The target was a cupin from the Terrabacteria group.

Target sequence: MSEPRLTRRGDSTELSERALRAALSSEGLAPYAWGNPPGDAYPPHRHAFSKILVCVAGSIRIDLVDIGTSIDLAPGDRLDLPAGILHVASVGAEGVTCLEAHRNH

Starting minibinder sequence: SSMPEDYLSPEMREVLYSAHRLFYPYVIRPLLIPEGEMSEEQKRERRRAKREFERKKRRIYDYLREERGLSEEEAKRVLEELLDRLIV

Co-folded model of the target and the binder:
């Protein structure tokens, strides 16, 4: 089973939605944007697909339940979340805007 | 293994992804908050979101049946997989 991978924003990372989308597209991914207002939270669940999540604005917390780790994504941060990983998502106090893409596997 | 999104045109993908903002008040919040504890504003938001979400869902279902030629059972299965994409 692949492990989740957190990639923090680099110094040269442009933080615009356009730039972050272009970076994902250059990997052959088909990113789409979504957002949630402050206080939104999703119940524990897992996906049958791999998800790539990039925070564009605000923040979101991903709790990796079985692993026992919490990850806070800030603008420019990326989480590669393999299929089958049980997680809980909680939107930060300023809300969040993210880009998301999926992979088979 | 193909992704369920591969069944959708770019236009239909936009229909699906535009439903994200409706999915939370209609589907997710009721899983987290008992009905008796929802505010009147939350109940109103849920009803409005339900109408729009169900329209988008029917558009996608009809697309799968009519443009992609899927059977009723196949279209329902693919639609369920697509809606699962909206859970964060």
């Amino acid at each position: 089973m692949s492990e989740p991978r957190l990639t923090r924003r680099g110094d040269s990372t442009e933080l615009s939605e356009r730039a972050l989308r272009a970076a994902l597209s250059s990997e052959g991914l088909a990113p789409y944007a979504w957002g949630n207002p402050p206080g939104d939270a999703y119940p524990p669940h897992r996906h049958a697909f791999s998800k790539i999540l990039v925070c564009v604005a605000g923040s979101i917390r991903i709790d990796l339940v079985d692993i026992g780790t919490s990850i806070d994504l800030a603008p420019g941060d990326r989480l590669d979340l393999p299929a089958g990983i049980l997680h809980v998502a909680s939107v930060g106090a300023e809300g969040v805007t993210c880009l998301e893409a999926h992979r088979n596997h | 293994s193909s992704m369920p999104e591969d069944y959708l045109s770019p236009e239909m993908r936009e229909v699906l992804y535009s439903a994200h903002r409706l999915f939370y008040p209609y589907v997710i919040r009721p899983l987290l908050i008992p009905e008796g504890e929802m505010s009147e504003e939350q109940k109103r938001e849920r009803r409005r979101a339900k109408r729009e979400f169900e329209r988008k869902k029917r558009r996608i279902y009809d697309y799968l049946r009519e443009e992609r030629g899927l059977s009723e059972e196949e279209a329902k299965r693919v639609l369920e997989e697509l809606l699962d994409r909206l859970i964060v």

All structures and outcomes here were computed, by comparing predicted interfaces, rather than measured.

## Design 1: H20L+I28F

In the binder's first helix, H20 packed on target W34 and hydrogen-bonded to N36 and Y42, while I28 lay against target Y42 and P43. Modeling suggested that H20L+I28F greatly loosened binding relative to the starting design. No reliable pose emerged. Leucine cannot make histidine's hydrogen bonds, and phenylalanine needs more room than isoleucine, so either could have been responsible.

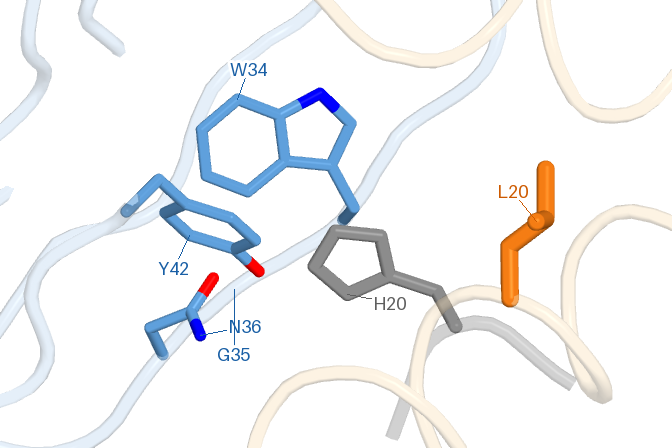
H20L laid onto the earlier pose near target W34, N36 and Y42, with the old side chain gray, the new one orange and target residues blue. The close-ups each come from a single predicted structure, whose polar contacts are dashed; only those that persist from model to model count as bonds in the text.

## Design 2: Y24I+L32Y+R85Y+V88I

Binder Y24 covered target D40, A41 and Y42 and hydrogen-bonded to the A41 backbone. Binder L32 touched target P43, R85 in the third helix lay on F49 and H102, and terminal V88 met W34, Y42 and A89. Together, Y24I+L32Y+R85Y+V88I impaired predicted binding. The binder's new Y32 took over the A41 bond, but I88 lost a backbone bond to target K51, and H20 its bond to N36. These losses may have outweighed the added packing.

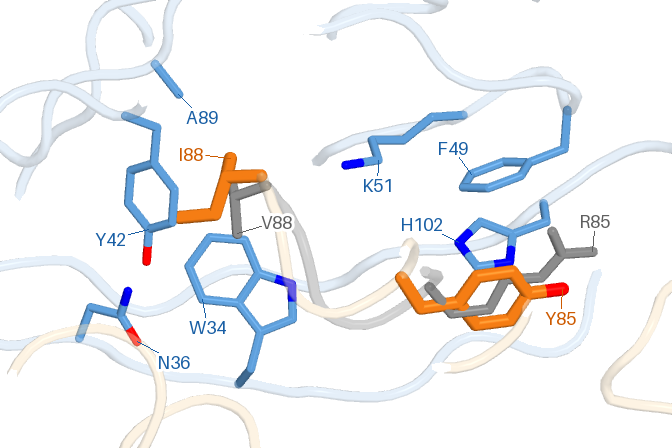
V88I and R85Y with target W34, Y42, F49 and H102.

## Design 3: M3N+R85Y

Binder M3, in the N-terminal loop, rested on target H102, R103 and N104. Besides its packing, R85 made a backbone hydrogen bond to target Y32. The M3N+R85Y variant's predicted affinity increased, and it became the best design so far. N3 touched only N104, while Y85 stayed on F49 and H102 without the backbone bond. A rigid ring may suit this aromatic patch better than a flexible, charged chain, though neither mutation was tested alone.

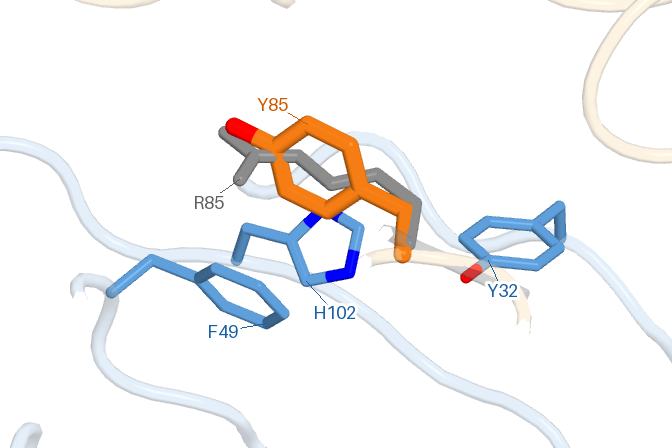
R85Y with target Y32, F49 and H102.

## Design 4: Y17W+Y24M

Binder Y17, in the first helix, packed on target Y32, and Y24 spanned target D40 to Y42. With Y17W+Y24M installed, the binder was predicted to be inferior to Design 3. W17 kept its partner, but M24 lost target A41, plausibly because it lacked tyrosine's hydroxyl. Binder R29 gained a salt bridge to target D40, while D84 lost a hydrogen bond to target H47.

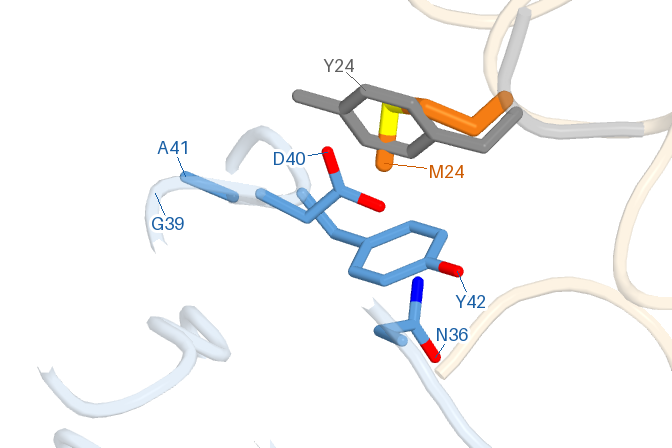
Y24M with target D40, A41 and Y42.

## Design 5: R46Y+I87R

Binder R46, in the second helix, had no steady target contact. I87, in the C-terminal loop, packed on target H45 and bonded through its backbone to H47 and K51. R46Y+I87R was probably indistinguishable from Design 3 in predicted binding and was not kept. Y46 made no lasting contact, and R87 held H45 and H47 but lost K51. Arginine's long hydrocarbon stem apparently could stand in for isoleucine.

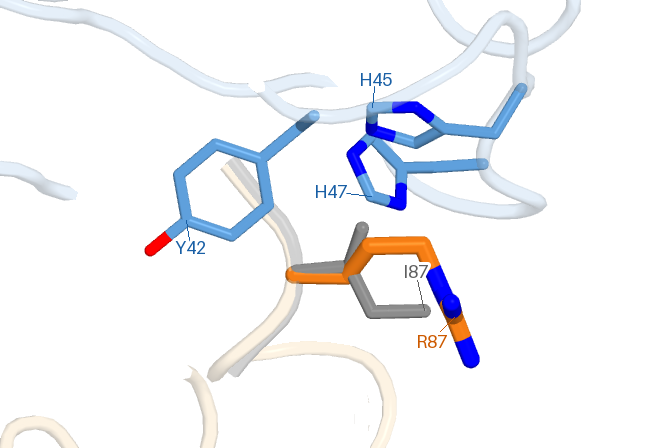
I87R with target Y42, H45 and H47.

## Design 6: R29M+V88K

Binder R29 only grazed target D40, whereas V88 sat against target W34, Y42 and A89. The model suggested that R29M+V88K left binding essentially unchanged, so Design 3 remained the reference. M29 had no steady partner. K88 kept W34 and Y42 and added a hydrogen bond to target Y32 and a salt bridge to E100. The cost of partly burying a charge may have offset these gains.

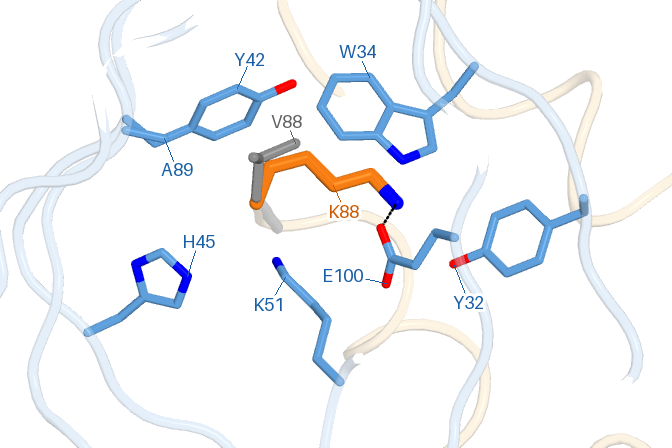
V88K with target Y32, W34, Y42 and E100.

## Design 7: N3H+Y17N+H20S+V88M

Binder N3 touched target N104, Y17 touched Y32, H20 engaged W34 and N36, and V88 met W34, Y42 and A89. The combination N3H+Y17N+H20S+V88M severely impaired predicted binding, leaving no dependable pose. Replacing two rings with small polar groups probably stripped packing from the first helix, although the other mutations could have contributed.

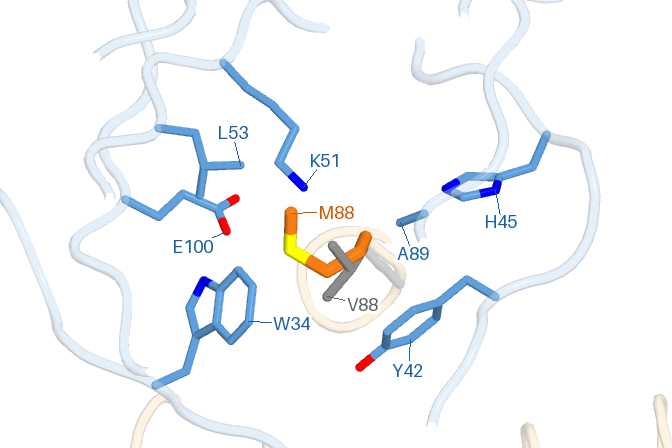
V88M with target W34, Y42 and A89.

## Design 8: E52K+Y85R

Binder E52, in the second helix, made no steady target contact, while Y85 lay on target F49 and H102. The E52K+Y85R variant's predicted affinity fell sharply. K52 found no partner. R85 kept the packing and added hydrogen bonds to target Y32 and H102, but binder D84 lost its bond to H47. The result hinted that the ring mattered more than extra polar contacts.

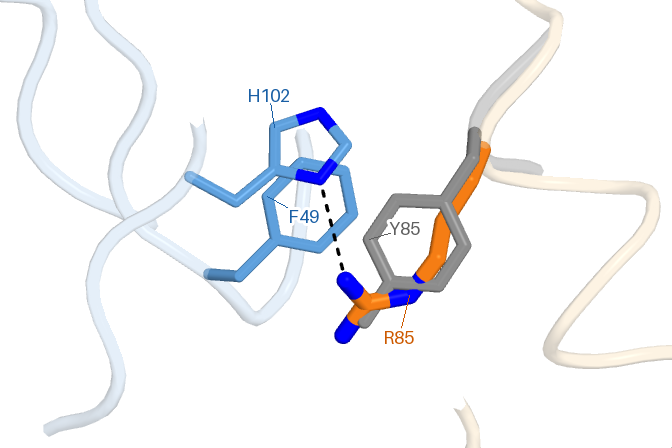
Y85R with target F49 and H102.

## Design 9: Y24L+V88M

Binder Y24 and V88 both contacted target Y42, and Y24 also bonded to the A41 backbone. With Y24L+V88M installed, the binder was expected to be far inferior, and it could not be placed with confidence. Leucine lacked the ring and hydroxyl, and methionine may have fitted valine's site poorly.

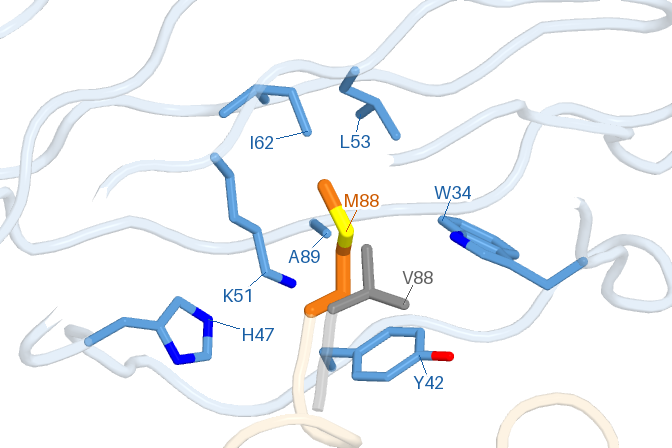
V88M with target W34, Y42, K51 and A89.

## Design 10: L32M+Y85R

Binder L32 now only brushed target A41, and Y85 covered target F49 and H102. L32M+Y85R was predicted to bind much more loosely than Design 3. M32 spread over target A41, Y42 and P43, but R85 left H102 and bonded to N104. Bonds to target N36 and H47 also disappeared. Losing the tyrosine was again the likelier cause.

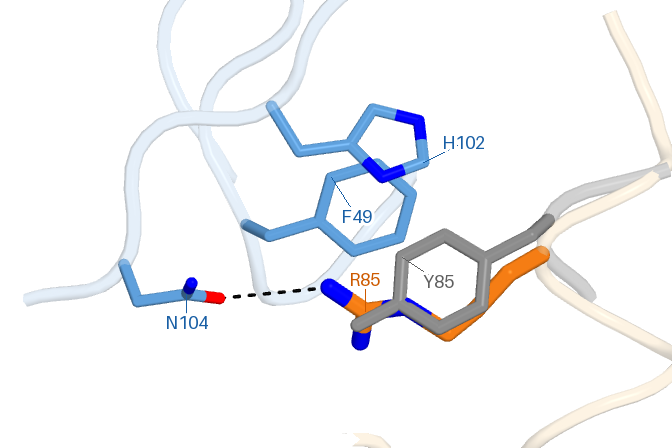
Y85R with target F49, H102 and N104.

## Design 11: E5V+L32F+Y85K+I87M

Binder E5, in the N-terminal loop, hydrogen-bonded to target H102. L32 skimmed target A41, Y85 lay on F49 and H102, and I87 on H45. The modeled complex suggested that E5V+L32F+Y85K+I87M greatly loosened binding. F32 and M87 both broadened their packing, but V5 lost contact, and bonds from binder positions 84 and 87 to target H47 vanished. K85 made contacts like those of arginine and seemed no better a substitute for the ring.

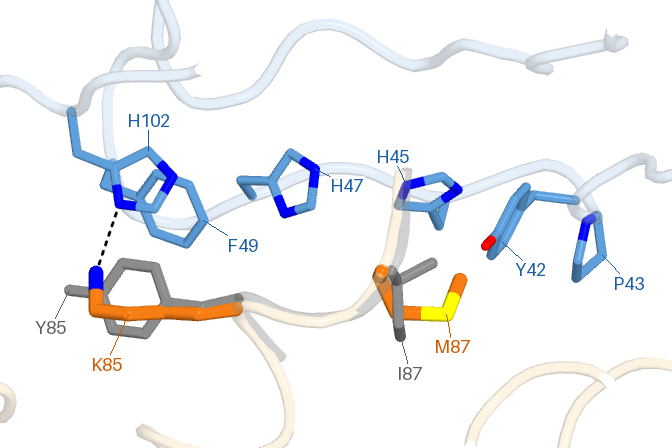
I87M and Y85K with target H45, H47, F49 and H102.

## Design 12: H20R+Y24K+R29Q+I87V

Binder H20 and Y24 held the target's strand residues from W34 to Y42, R29 grazed target D40, and I87 packed on H45. H20R+Y24K+R29Q+I87V badly impaired predicted binding and gave no credible pose. Long, positively charged chains at positions 20 and 24 probably could not reproduce the fit of the rings.

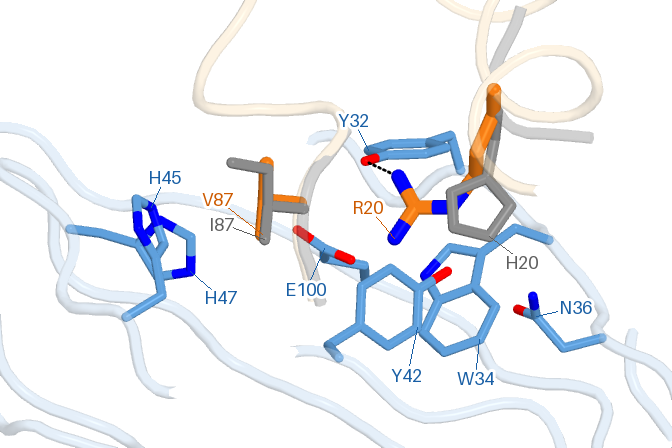
I87V and H20R with target W34, N36, H45 and H47.

## Design 13: Y24N+D84Y

Binder Y24 bonded to the backbone of target A41, and D84, in the third helix, to target H47. The Y24N+D84Y variant's computed affinity dropped steeply, and its placement was uncertain. Asparagine was probably too short to replace tyrosine, while D84Y removed a carboxylate well suited to bonding with histidine.

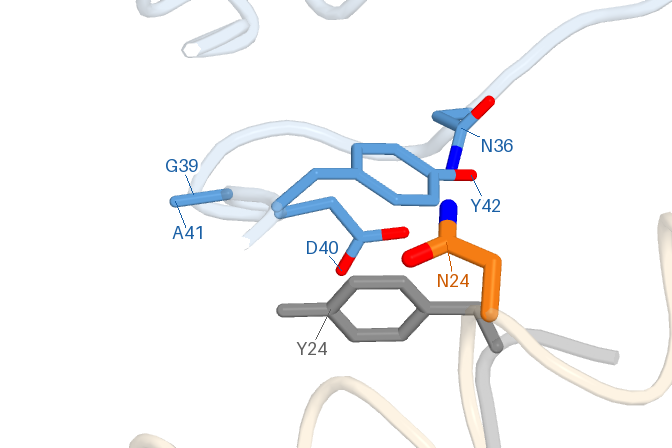
Y24N laid onto the earlier pose near target D40, A41 and Y42.

## Design 14: D6H+Y24R

Binder D6, in the N-terminal loop, had only slight contact with target N104, while Y24 covered target D40 to Y42. With D6H+Y24R installed, the binder was predicted to be far inferior. H6 had no steady contact. R24 formed a salt bridge to target D40 and a bond to the P37 backbone, but left A41, and bonds to target N36 and H102 were lost. Charge pairing apparently could not replace the tyrosine's fit.

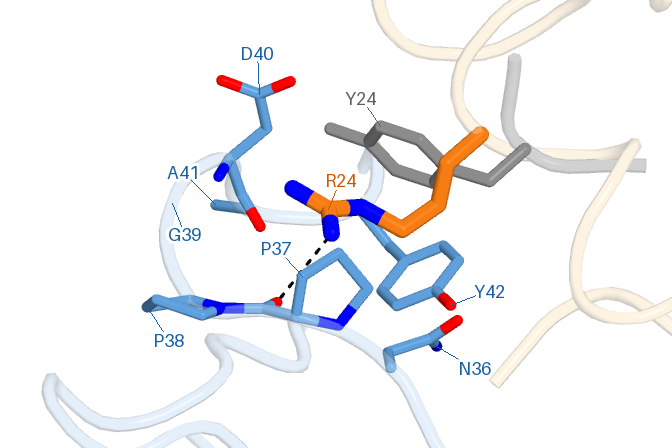
Y24R with target P37, D40, A41 and Y42.

## Design 15: D84H+L86K

Binder D84 hydrogen-bonded to target H47, and nearby L86 lightly touched target Y42. D84H+L86K was expected to bind far more loosely than Design 3, and no trustworthy pose was found. Removing an acid and adding a base may have unsettled the binder's C-terminal segment, which lay near target K51.

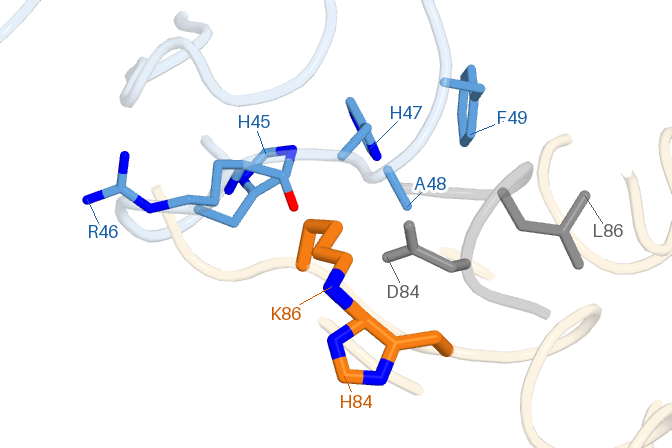
D84H and L86K laid onto the earlier pose near target H45, H47 and F49.

## Design 16: S1R+M12I+A19M+I87R

Binder S1, at the N-terminus, and M12 and A19, in the first helix, had no steady target contacts. I87 packed on target H45. Modeling suggested that S1R+M12I+A19M+I87R tightened binding, making this the best design so far. R87 packed on both H45 and H47 and kept the backbone bonds to H47 and K51. Binder H20 gained a bond to the target's G35 backbone and D84 gained packing on F49, while E5 lost its bond to H102. Since I87R had brought no gain in Design 5, the other three mutations may have helped indirectly, though they still made no steady contacts.

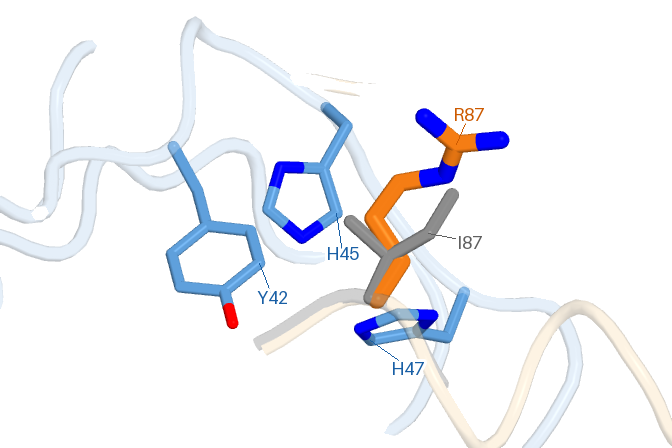
I87R with target Y42, H45 and H47.

## Design 17: Y85H+R87H

Binder Y85 packed on target F49 and H102, and R87 on target H45 and H47. Y85H+R87H impaired predicted binding relative to Design 16. H85 kept its packing and added hydrogen bonds, while the binder's H87 traded packing on target H47 for Y42. The new G35 and F49 contacts of Design 16 disappeared. Histidine's smaller, more polar ring may have served less well than tyrosine's.

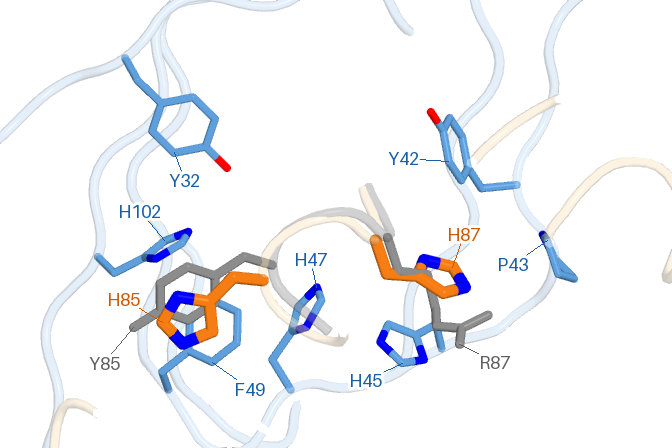
R87H and Y85H with target H45, H47, F49 and H102.

## Design 18: N3E+Y85R

Binder N3 rested on target N104, and Y85 on target F49 and H102. The N3E+Y85R variant's predicted affinity decreased greatly. E3 and R85 both gained hydrogen bonds, but binder H20 lost its bonds to target G35 and N36. Every return to arginine had now fared badly beside a different partner mutation, pointing to a preference for tyrosine at position 85.

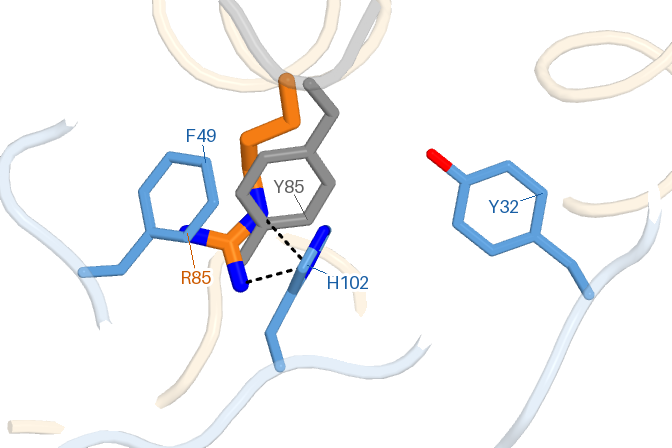
Y85R with target Y32, F49 and H102.

## Design 19: E5T+Y17F+H20I+L32A

Binder E5 grazed target H102, Y17 packed on Y32, H20 engaged W34, G35 and N36, and L32 touched P43. With E5T+Y17F+H20I+L32A installed, the binder was predicted to be far inferior to Design 16 and had no well-defined pose. H20I was a likely contributor, since every design that replaced this histidine had lost its pose, though always alongside other mutations.

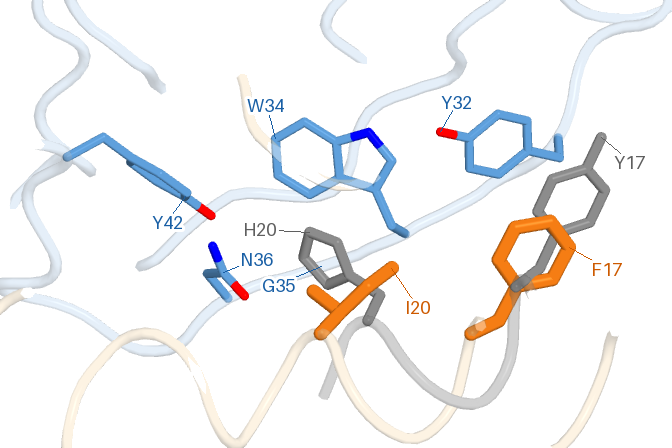
H20I and Y17F with target Y32, W34, G35 and N36.

## What the predictions favored

Design 16 was the best overall. It carried S1R+M3N+M12I+A19M+R85Y+I87R, had a confidently modeled interface, and was predicted to bind far better than the starting design.

Final sequence: RSNPEDYLSPEIREVLYSMHRLFYPYVIRPLLIPEGEMSEEQKRERRRAKREFERKKRRIYDYLREERGLSEEEAKRVLEELLDYLRV

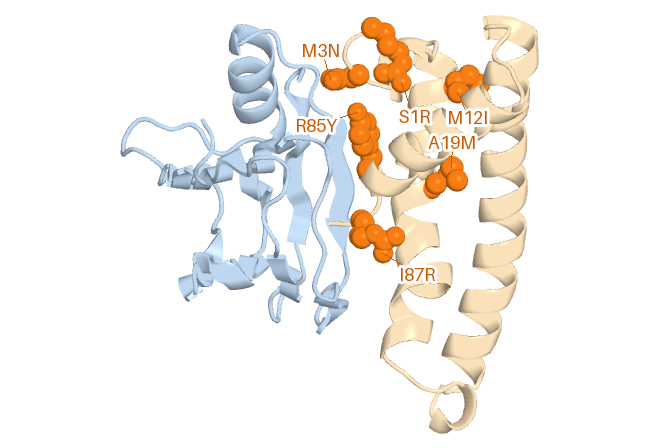
The final complex, with the target pale blue, the binder pale orange and side chains that differ from the start as orange spheres.

In the first helix, the predictions favored rings that could both pack and hydrogen-bond: histidine at position 20, against target W34, G35 and N36, and tyrosine at 24, across target D40, A41 and Y42. Binder Y17, I28 and L32 supplied further packing on target Y32, Y42 and P43.

At the C-terminus, they favored aspartate at 84 beside target H47 and tyrosine at 85 on F49 and H102. Position 87 accepted isoleucine or arginine against target H45, with backbone bonds to H47 and K51. Position 88 suited compact valine against target W34, Y42 and A89, although lysine reaching E100 was tolerated.

The changes to avoid, judging from designs that all combined several mutations, were replacing H20, Y24 or D84, placing a flexible positive side chain at 85, and placing methionine at 88. Extra hydrogen bonds or salt bridges did not rescue predicted binding when the ring at 24 or 85 was lost.